Design review of a minibinder against a hydrogenase expression/formation protein

The surface covered by the binder was a patch of helices and an adjoining loop on a hydrogenase expression/formation protein from the Terrabacteria group. It mixed exposed leucines with charged and polar side chains.

Target sequence: MKKIVLLGIGNLLYSDEGLGVQVVQALQREYFFPDNVEVVDGGTQGLLLLEYLEEADYFLCVDAVNGGEEPGTLIRMEREELPHYVGIKMSQHQLGFQEVLALARLRGTLPEKIVLLGLQPASFDFGMELSAPIYQALPTLKEALLEQLREWDAMPLKIE

Starting binder, 63 residues: SMTIEEQIEAHTDDLNTAIAILPKLIRLKANTGSGEQKRGYSKLRDITIDLIKMVSQQIEDLL

The two are predicted to dock like this:
């Protein structure tokens, strides 16, 4: 059985920068996850993110992603796409997923499968509220995360 | 099956990424009040410096 990590990263103090953590926290409240899935509130701790990357067989990351798209646009990237992705230089307040991924690549410790699912942010203003486009897109992001877990034979059970 | 030029280009891209991370790690360490976070950023800084040295040596070995 593969070890799966679902990890949200971001800074809850800066609007849409926190969306990855907020989505993961919501999923933790709404679902029972299989025993081989570790759901992690990664916050802003880049060393922790590197450690989870190095421990996982399949890694699913949730973050705000600047893809040059309209706010709220769903962005999905797989392992082979991540080195060629342009425009992931978003957070001034934390180490981003691509930066940590580059460190893991240089260390030779990348997981077998890596997926990044995120939304194009609208705002990084100080504040804990998500922008309207991000808030409206959360159901779409949640569904994409659940579909990815289903594809990995790890579909969570909704809490009634 | 990569050419030497392709290998150097790949190493150069990784090196540039790692070099860009160092100032950010220094800033993040300076801006946190948490001792645990400061130690984490210091470890990442040291890891990044060692990787820069390693990749630089890999490029030199190809020349």
């Amino acid at each position: 059985m593969k070890k799966i990590v679902l990890l949200g990263i971001g800074n809850l103090l800066y609007s849409d920068e926190g969306l990855g953590v907020q989505v993961v926290q919501a999923l933790q409240r709404e679902y029972f996850f299989p025993d081989n899935v570790e759901v992690v509130d990664g916050g802003t701790q880049g060393l922790l993110l590197l450690e989870y990357l190095e421990e996982a067989d399949y890694f699913l990351c949730v973050d705000a992603v600047n893809g040059g798209e309209e706010p709220g646009t769903l962005i999905r990237m797989e392992r082979e796409e991540l080195p060629h992705y342009v425009g992931i230089k978003m957070s001034q307040h934390q180490l981003g997923f691509q930066e940590v991924l580059a460190l893991a690549r240089l260390r030779g410790t990348l997981p077998e499968k890596i997926v990044l699912l995120g939304l194009q942010p609208a705002s990084f203003d100080f504040g804990m509220e998500l922008s309207a486009p991000i808030y409206q897109a959360l159901p779409t992001l949640k569904e994409a995360l659940l579909e990815q877990l289903r594809e990995w034979d790890a579909m969570p059970l909704k809490i009634e | 099956s990569m050419t030497i030029e392709e290998q150097i280009e790949a190493h150069t891209d990784d090196l540039n990424t790692a070099i860009a991370i160092l100032p950010k790690l220094i800033r993040l360490k300076a801006n946190t009040g948490s001792g645990e976070q400061k130690r984490g950023y210091s470890k990442l800084r040291d890891i990044t410096i060692d990787l820069i040295k390693m990749v630089s040596q890999q490029i030199e070995d190809l020349l």

All structures and changes in binding described here were computational predictions, and none was checked by experiment.

At the start, the binder's first helix ran from target Leu106, past Leu103 and Glu99, to the loop carrying His93, Gln94 and Leu95. Its second helix met target Gly46, Leu47, Leu103, Leu106 and Arg107. Each step mutated the parent sequence, meaning the best binder up to that point, and was compared with it.

Step 1. Glu9 to Ala and Pro23 to Glu, both in the first helix, gave a far better predicted binder, which became the parent sequence. Neither position held a steady contact with the target before or after, and binder Leu51 even lost its contact with target Leu103, so the contacts did not explain the gain. Proline disrupts helices and alanine favors them, so a more stable helix was a plausible cause, though the two mutations were not separated.

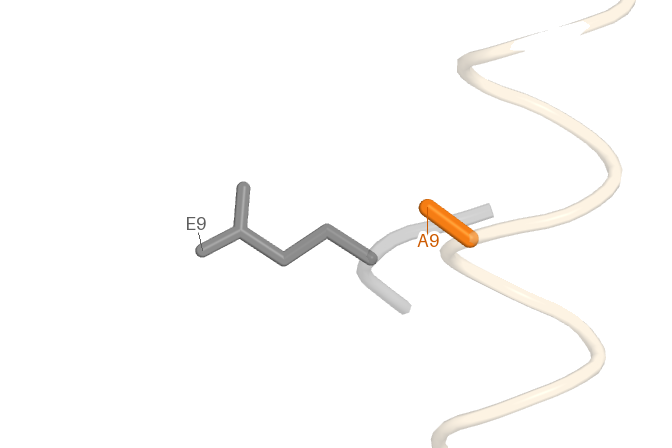
Glu9 to Ala, with no target residue near enough to draw; close-ups show the old side chain in gray, the new one in orange and target residues in blue. In every panel, a dashed line is a polar contact in that particular model; some don't hold up in repeat predictions, and the text doesn't count them.

Step 2. With Leu44 to Glu, Ile47 to Asn and Leu51 to Trp in the second helix, the design ranked far lower. Glu44 left target Gly46 and Leu47 for Leu50 and a salt bridge with Arg107. Asn47 only grazed Arg107, where isoleucine had packed, and Trp51 lost Arg107 while hydrogen-bonding to the backbone of target Leu106. The new polar bonds apparently did not make up for the lost aliphatic packing.

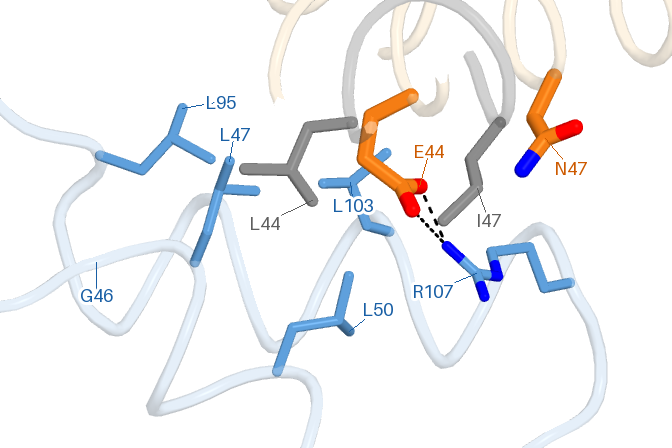
Leu44 to Glu and Ile47 to Asn, with target Gly46, Leu47, Leu50, Leu95, Leu103 and Arg107.

Step 3. Ala9 to Lys in the first helix, Thr32 to Ser in the loop and Gly35 to Ser in the second helix left the ranking about level. None of these positions engaged the target in either form, which probably accounted for the tolerance. The parent sequence was kept.

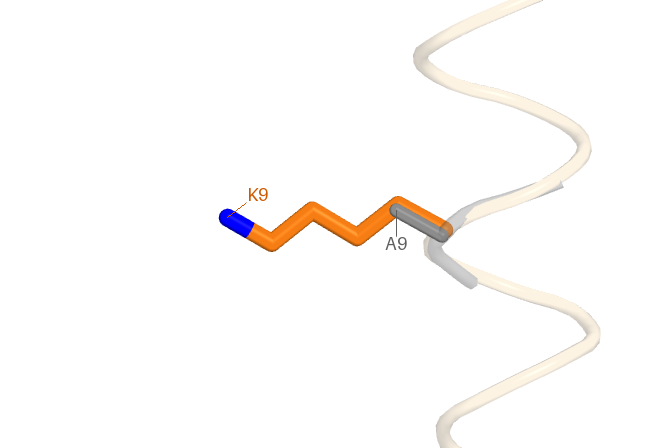
Ala9 to Lys, with no target residue close enough to be drawn.

Step 4. Ile21 to His and Ile47 to His, one in each helix, made a far poorer predicted binder. Ile21 had packed against target Glu99 and Leu103, and Ile47 against Arg107. The variant could not be placed reliably on the target, perhaps because flat, polar rings substituted poorly for branched hydrocarbon.

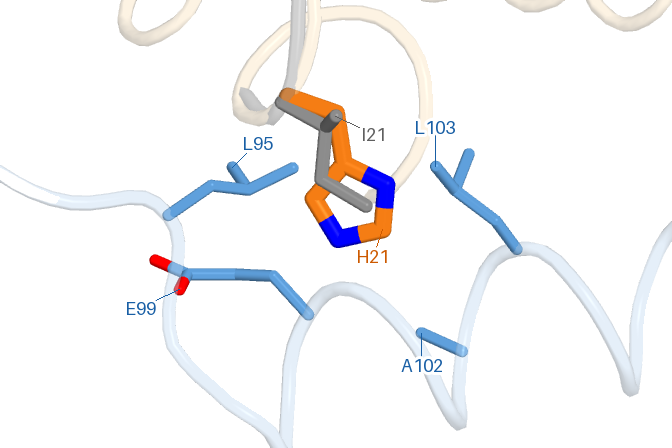
Ile21 to His, laid onto the parent's pose, with target Leu95, Glu99, Ala102 and Leu103.

Step 5. Ile21 to Arg, Leu28 to Tyr and Ile47 to Glu ranked far lower. Leu28, in the first helix, had rested on target His93, Gln94 and Leu95. Although Arg21 and Glu47 were opposite in charge to target Glu99 and Arg107, which the isoleucines had touched, no dependable complex emerged. Nonpolar contact may have mattered more here than matching charges.

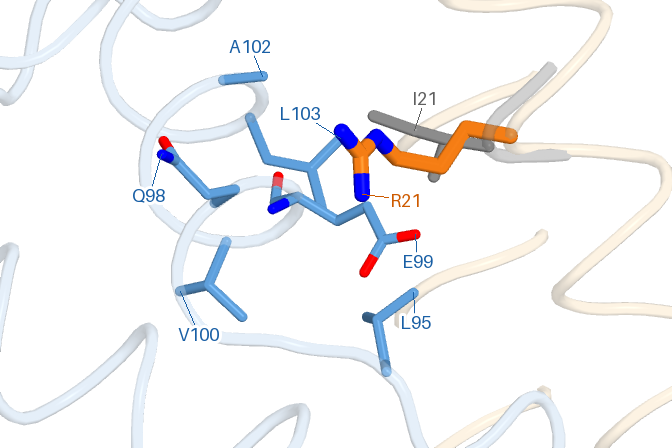
Ile21 to Arg, laid onto the parent's pose, with target Leu95, Gln98, Glu99, Val100, Ala102 and Leu103.

Step 6. Asp14 to Gln in the first helix, with Tyr41 to Phe and Leu51 to Ile in the second, ranked about the same and was not carried forward. Gln14 stayed on target Leu106 but lacked the aspartate's salt bridge with Arg105. Phe41 packed against target Gln94, whereas tyrosine had brushed His93, and Ile51 added Leu103 to its contacts with Leu106 and Arg107. Either each change was minor or gains offset losses.

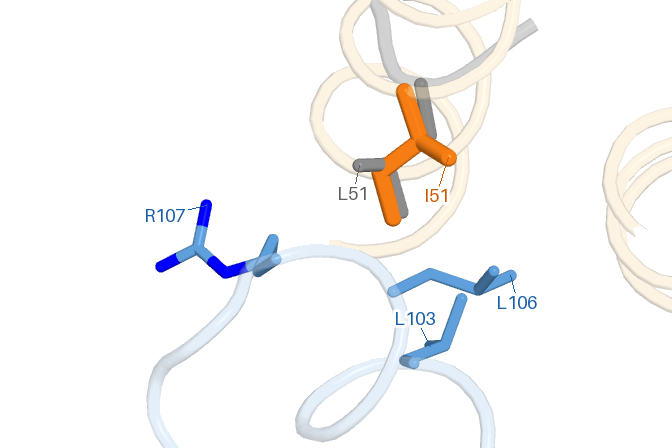
Leu51 to Ile, with target Leu103, Leu106 and Arg107.

Step 7. Lys24 to Arg in the first helix, with Lys43 to Glu and Thr48 to Gly in the second, produced a much poorer predicted binder. Arg24 kept the salt bridge with target Glu99 but exchanged Leu95 and a hydrogen bond to the Gln94 backbone for contacts with Gln98. Position 43 still met target Leu47, and position 48 still skimmed Leu103. The binder shifted, and its Leu25 and Leu28 lost contacts with the target loop. That looser hold, or a helix weakened by glycine, could have been responsible.

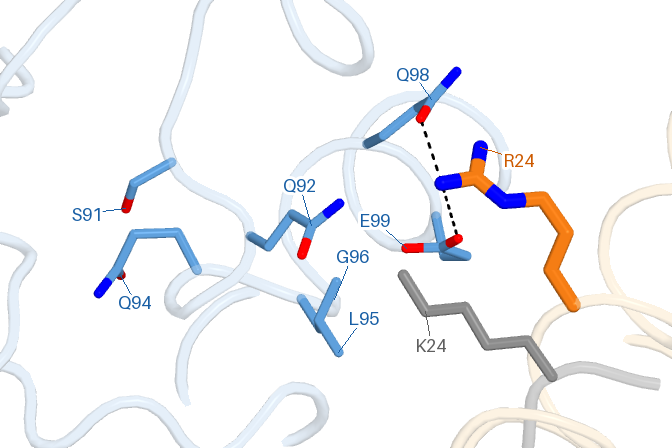
Lys24 to Arg, with target Ser91, Gln92, Gln94, Leu95, Gly96, Gln98 and Glu99.

Step 8. After Asp14 to Leu and Leu28 to Tyr, the design ranked far lower, and its position on the target was uncertain. Leucine could not reproduce the salt bridge with target Arg105, but step 6 had lost that bridge without an overall penalty. Suspicion therefore fell partly on Tyr28, shared with step 5, whose ring may have been too bulky for the target loop.

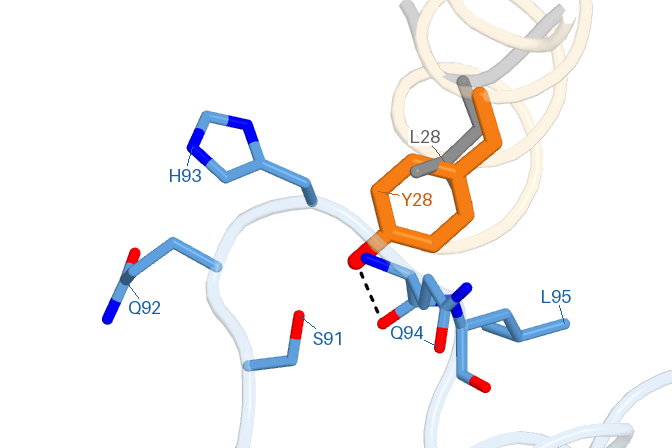
Leu28 to Tyr, with target Ser91, Gln92, His93, Gln94 and Leu95.

Step 9. Ala18 to Leu and Leu25 to Ile in the first helix, with Tyr41 to Phe, gave a better predicted binder, and all three entered the parent sequence. Leu18 packed against target Leu106, which alanine had scarcely reached. Ile25 stayed on target Leu95, and Phe41 traded a glancing contact with His93 for one with Leu47. Binder Leu44 also gained target Leu95, and binder Leu51 regained Leu103. Fuller coverage of the target's leucines was the likely benefit, though no single mutation could be credited.

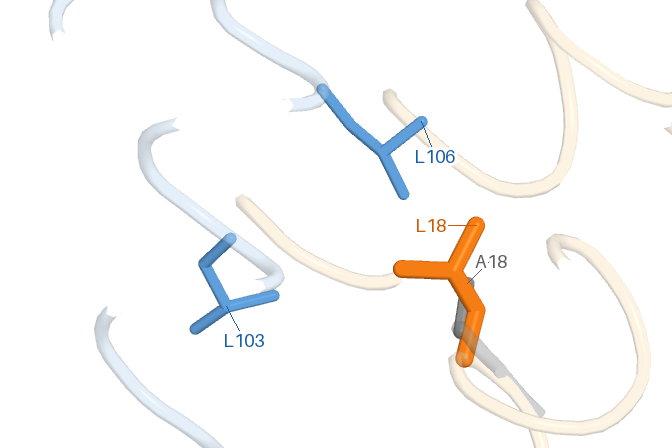
Ala18 to Leu, with target Leu103 and Leu106.

Step 10. Leu18 to Phe and Arg27 to Ala, both in the first helix, ranked far below the new parent sequence. Phe18 reached target Ala102 and Leu103 as well as Leu106, but binder Asp14 lost both Arg105 and Leu106. Ala27 gave up a marginal contact with target Gln92. The ring may have crowded a site that suited leucine, despite touching more of the target.

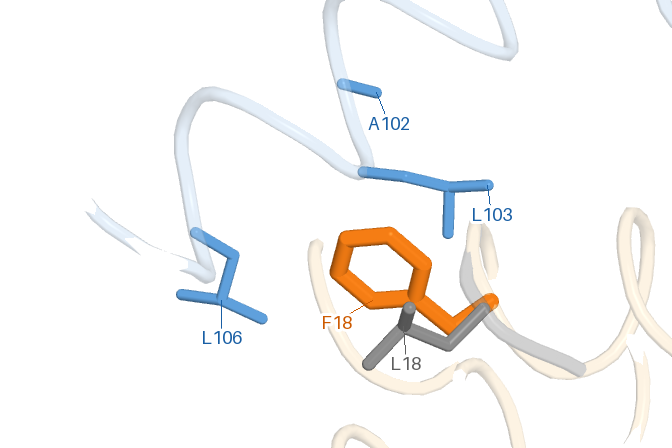
Leu18 to Phe, with target Ala102, Leu103 and Leu106.

Step 11. Ile25 to Phe and Leu51 to Gly yielded a far poorer predicted binder. Phe25 moved from target Leu95 to Glu99, and Gly51 lost the packing against Leu103, Leu106 and Arg107. As the binder shifted, its Asp14, Ile21 and Lys24 each lost a contact too. Added bulk in one place and a gap in another probably spoiled the fit.

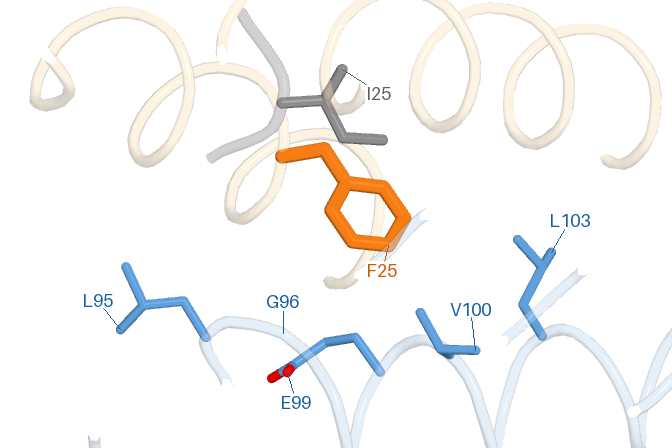
Ile25 to Phe, with target Leu95, Gly96, Glu99, Val100 and Leu103.

Step 12. With Ile21 to Val, Leu28 to Glu and Leu51 to Phe, the ranking fell steeply, and no reliable placement was found. The mutations shortened the side chain facing target Glu99 and Leu103, put a charge where leucine had met His93 and Gln94, and introduced a ring beside Leu106 and Arg107. Any of these could have disturbed the packing.

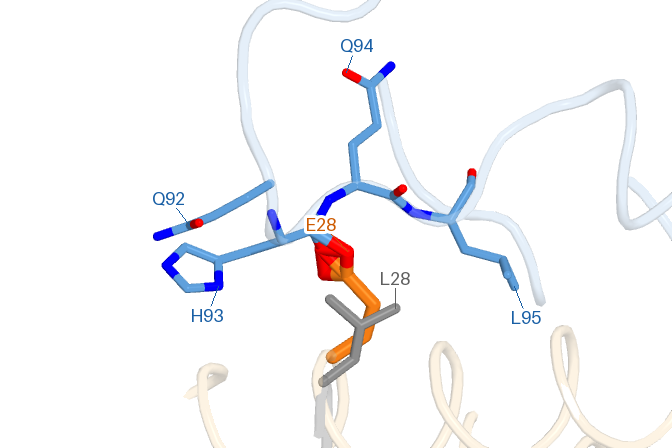
Leu28 to Glu, with target Gln92, His93, Gln94 and Leu95.

Step 13. Asp14 to Phe and Gly40 to Lys ranked far lower. Asp14 had paired with target Arg105, while Gly40, in the second helix, had lain just within reach of Leu47. Both replacements were much larger and may not have fitted, but the modelled complex was too uncertain to tell.

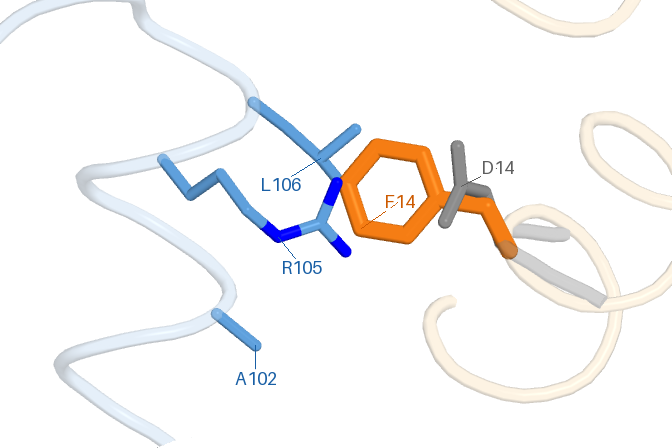
Asp14 to Phe, laid onto the parent's pose, with target Ala102, Arg105 and Leu106.

Step 14. Ile47 to Lys and Thr48 to Trp made a much poorer predicted binder, with no trustworthy placement. Lysine brought a positive charge to the position that had packed on target Arg107, and tryptophan added a large ring where threonine had only grazed Leu103. Repulsion and crowding were both plausible.

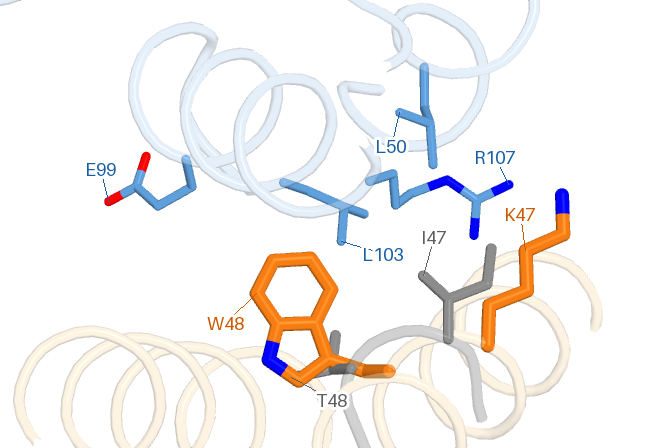
Ile47 to Lys and Thr48 to Trp, with target Leu50, Glu99, Leu103 and Arg107.

Step 15. Ile21 to Thr and Lys24 to Arg ranked lower. Thr21 touched target Leu95 in place of Glu99 and Leu103. Arg24 lost Leu95, but kept the Glu99 salt bridge and the Gln94 backbone hydrogen bond, and added Met90 and a hydrogen bond to the Ser91 backbone. With the polar bonds preserved, reduced hydrophobic packing seemed the likelier cost.

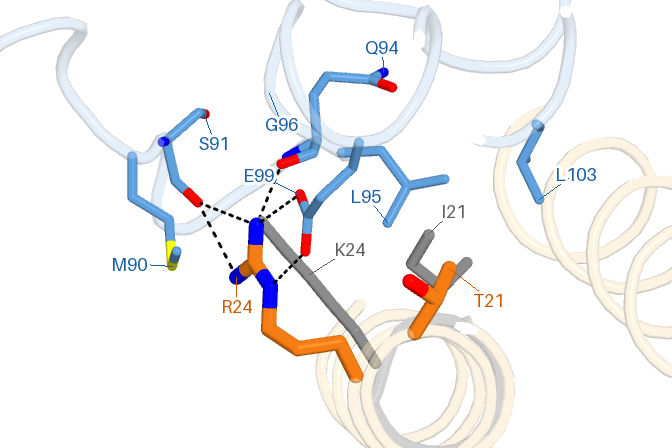
Lys24 to Arg and Ile21 to Thr, with target Met90, Ser91, Gln94, Leu95, Gly96, Glu99 and Leu103.

Step 16. Ile25 to Phe, Leu44 to Val and Leu51 to Arg gave a far poorer predicted binder that could not be positioned with confidence. Ile25 had covered target Leu95, and Leu44 had spanned Leu47, Leu50 and Leu95. Phenylalanine may have been too large and valine too short, while Arg51 would have carried a positive charge toward target Arg107.

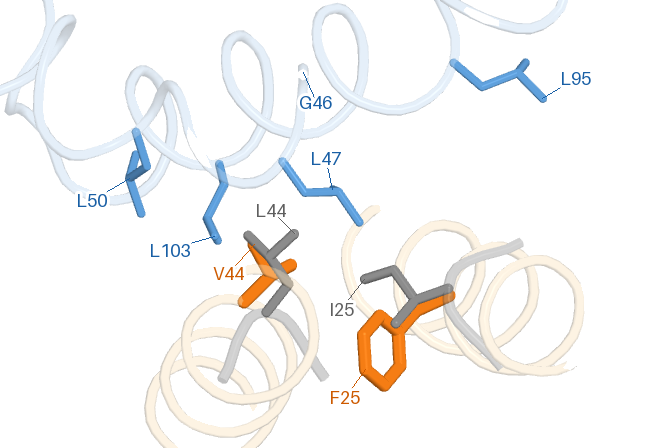
Leu44 to Val and Ile25 to Phe, with target Gly46, Leu47, Leu50, Leu95 and Leu103.

The best design overall came from step 9. It carried Glu9 to Ala, Ala18 to Leu, Pro23 to Glu, Leu25 to Ile and Tyr41 to Phe, and was a far better predicted binder than the start, with a confidently modelled interface.

Final binder: SMTIEEQIAAHTDDLNTLIAILEKIIRLKANTGSGEQKRGFSKLRDITIDLIKMVSQQIEDLL

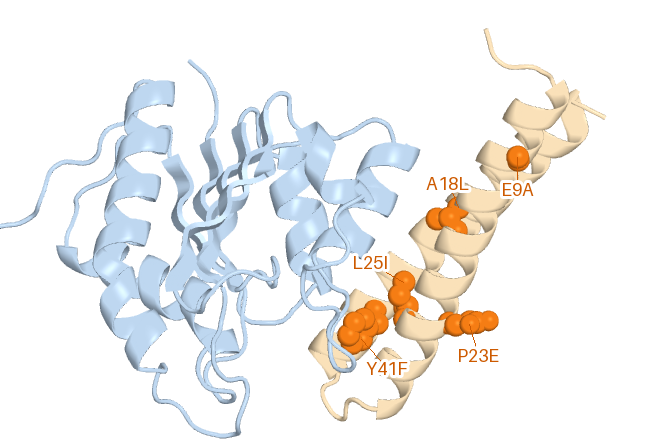
The final complex, with the target in pale blue, the binder in pale orange and the side chains that differ from the start as orange spheres.

Because every step combined mutations, the preferences at single positions remained inferences. The predictions favored medium-sized aliphatic side chains across the interface. On the binder's first helix, these were Leu18 against target Leu106, Ile21 against Glu99 and Leu103, Ile25 against Leu95, and Leu28 against His93 and Gln94. On the second, they were Leu44 against target Leu47, Leu50 and Leu95, Ile47 against Arg107, and leucine or perhaps isoleucine at 51 against Leu103, Leu106 and Arg107.

Among the binder's polar residues, the predictions favored Lys24, which paired with target Glu99, bonded to the Gln94 backbone and packed on Leu95. Asp14 paired with target Arg105, although glutamine appeared tolerable there. The predictions disfavored designs that put rings, charges or smaller side chains in place of the aliphatic residues, even when new contacts formed, and they leaned toward helices with no proline or added glycine in the middle.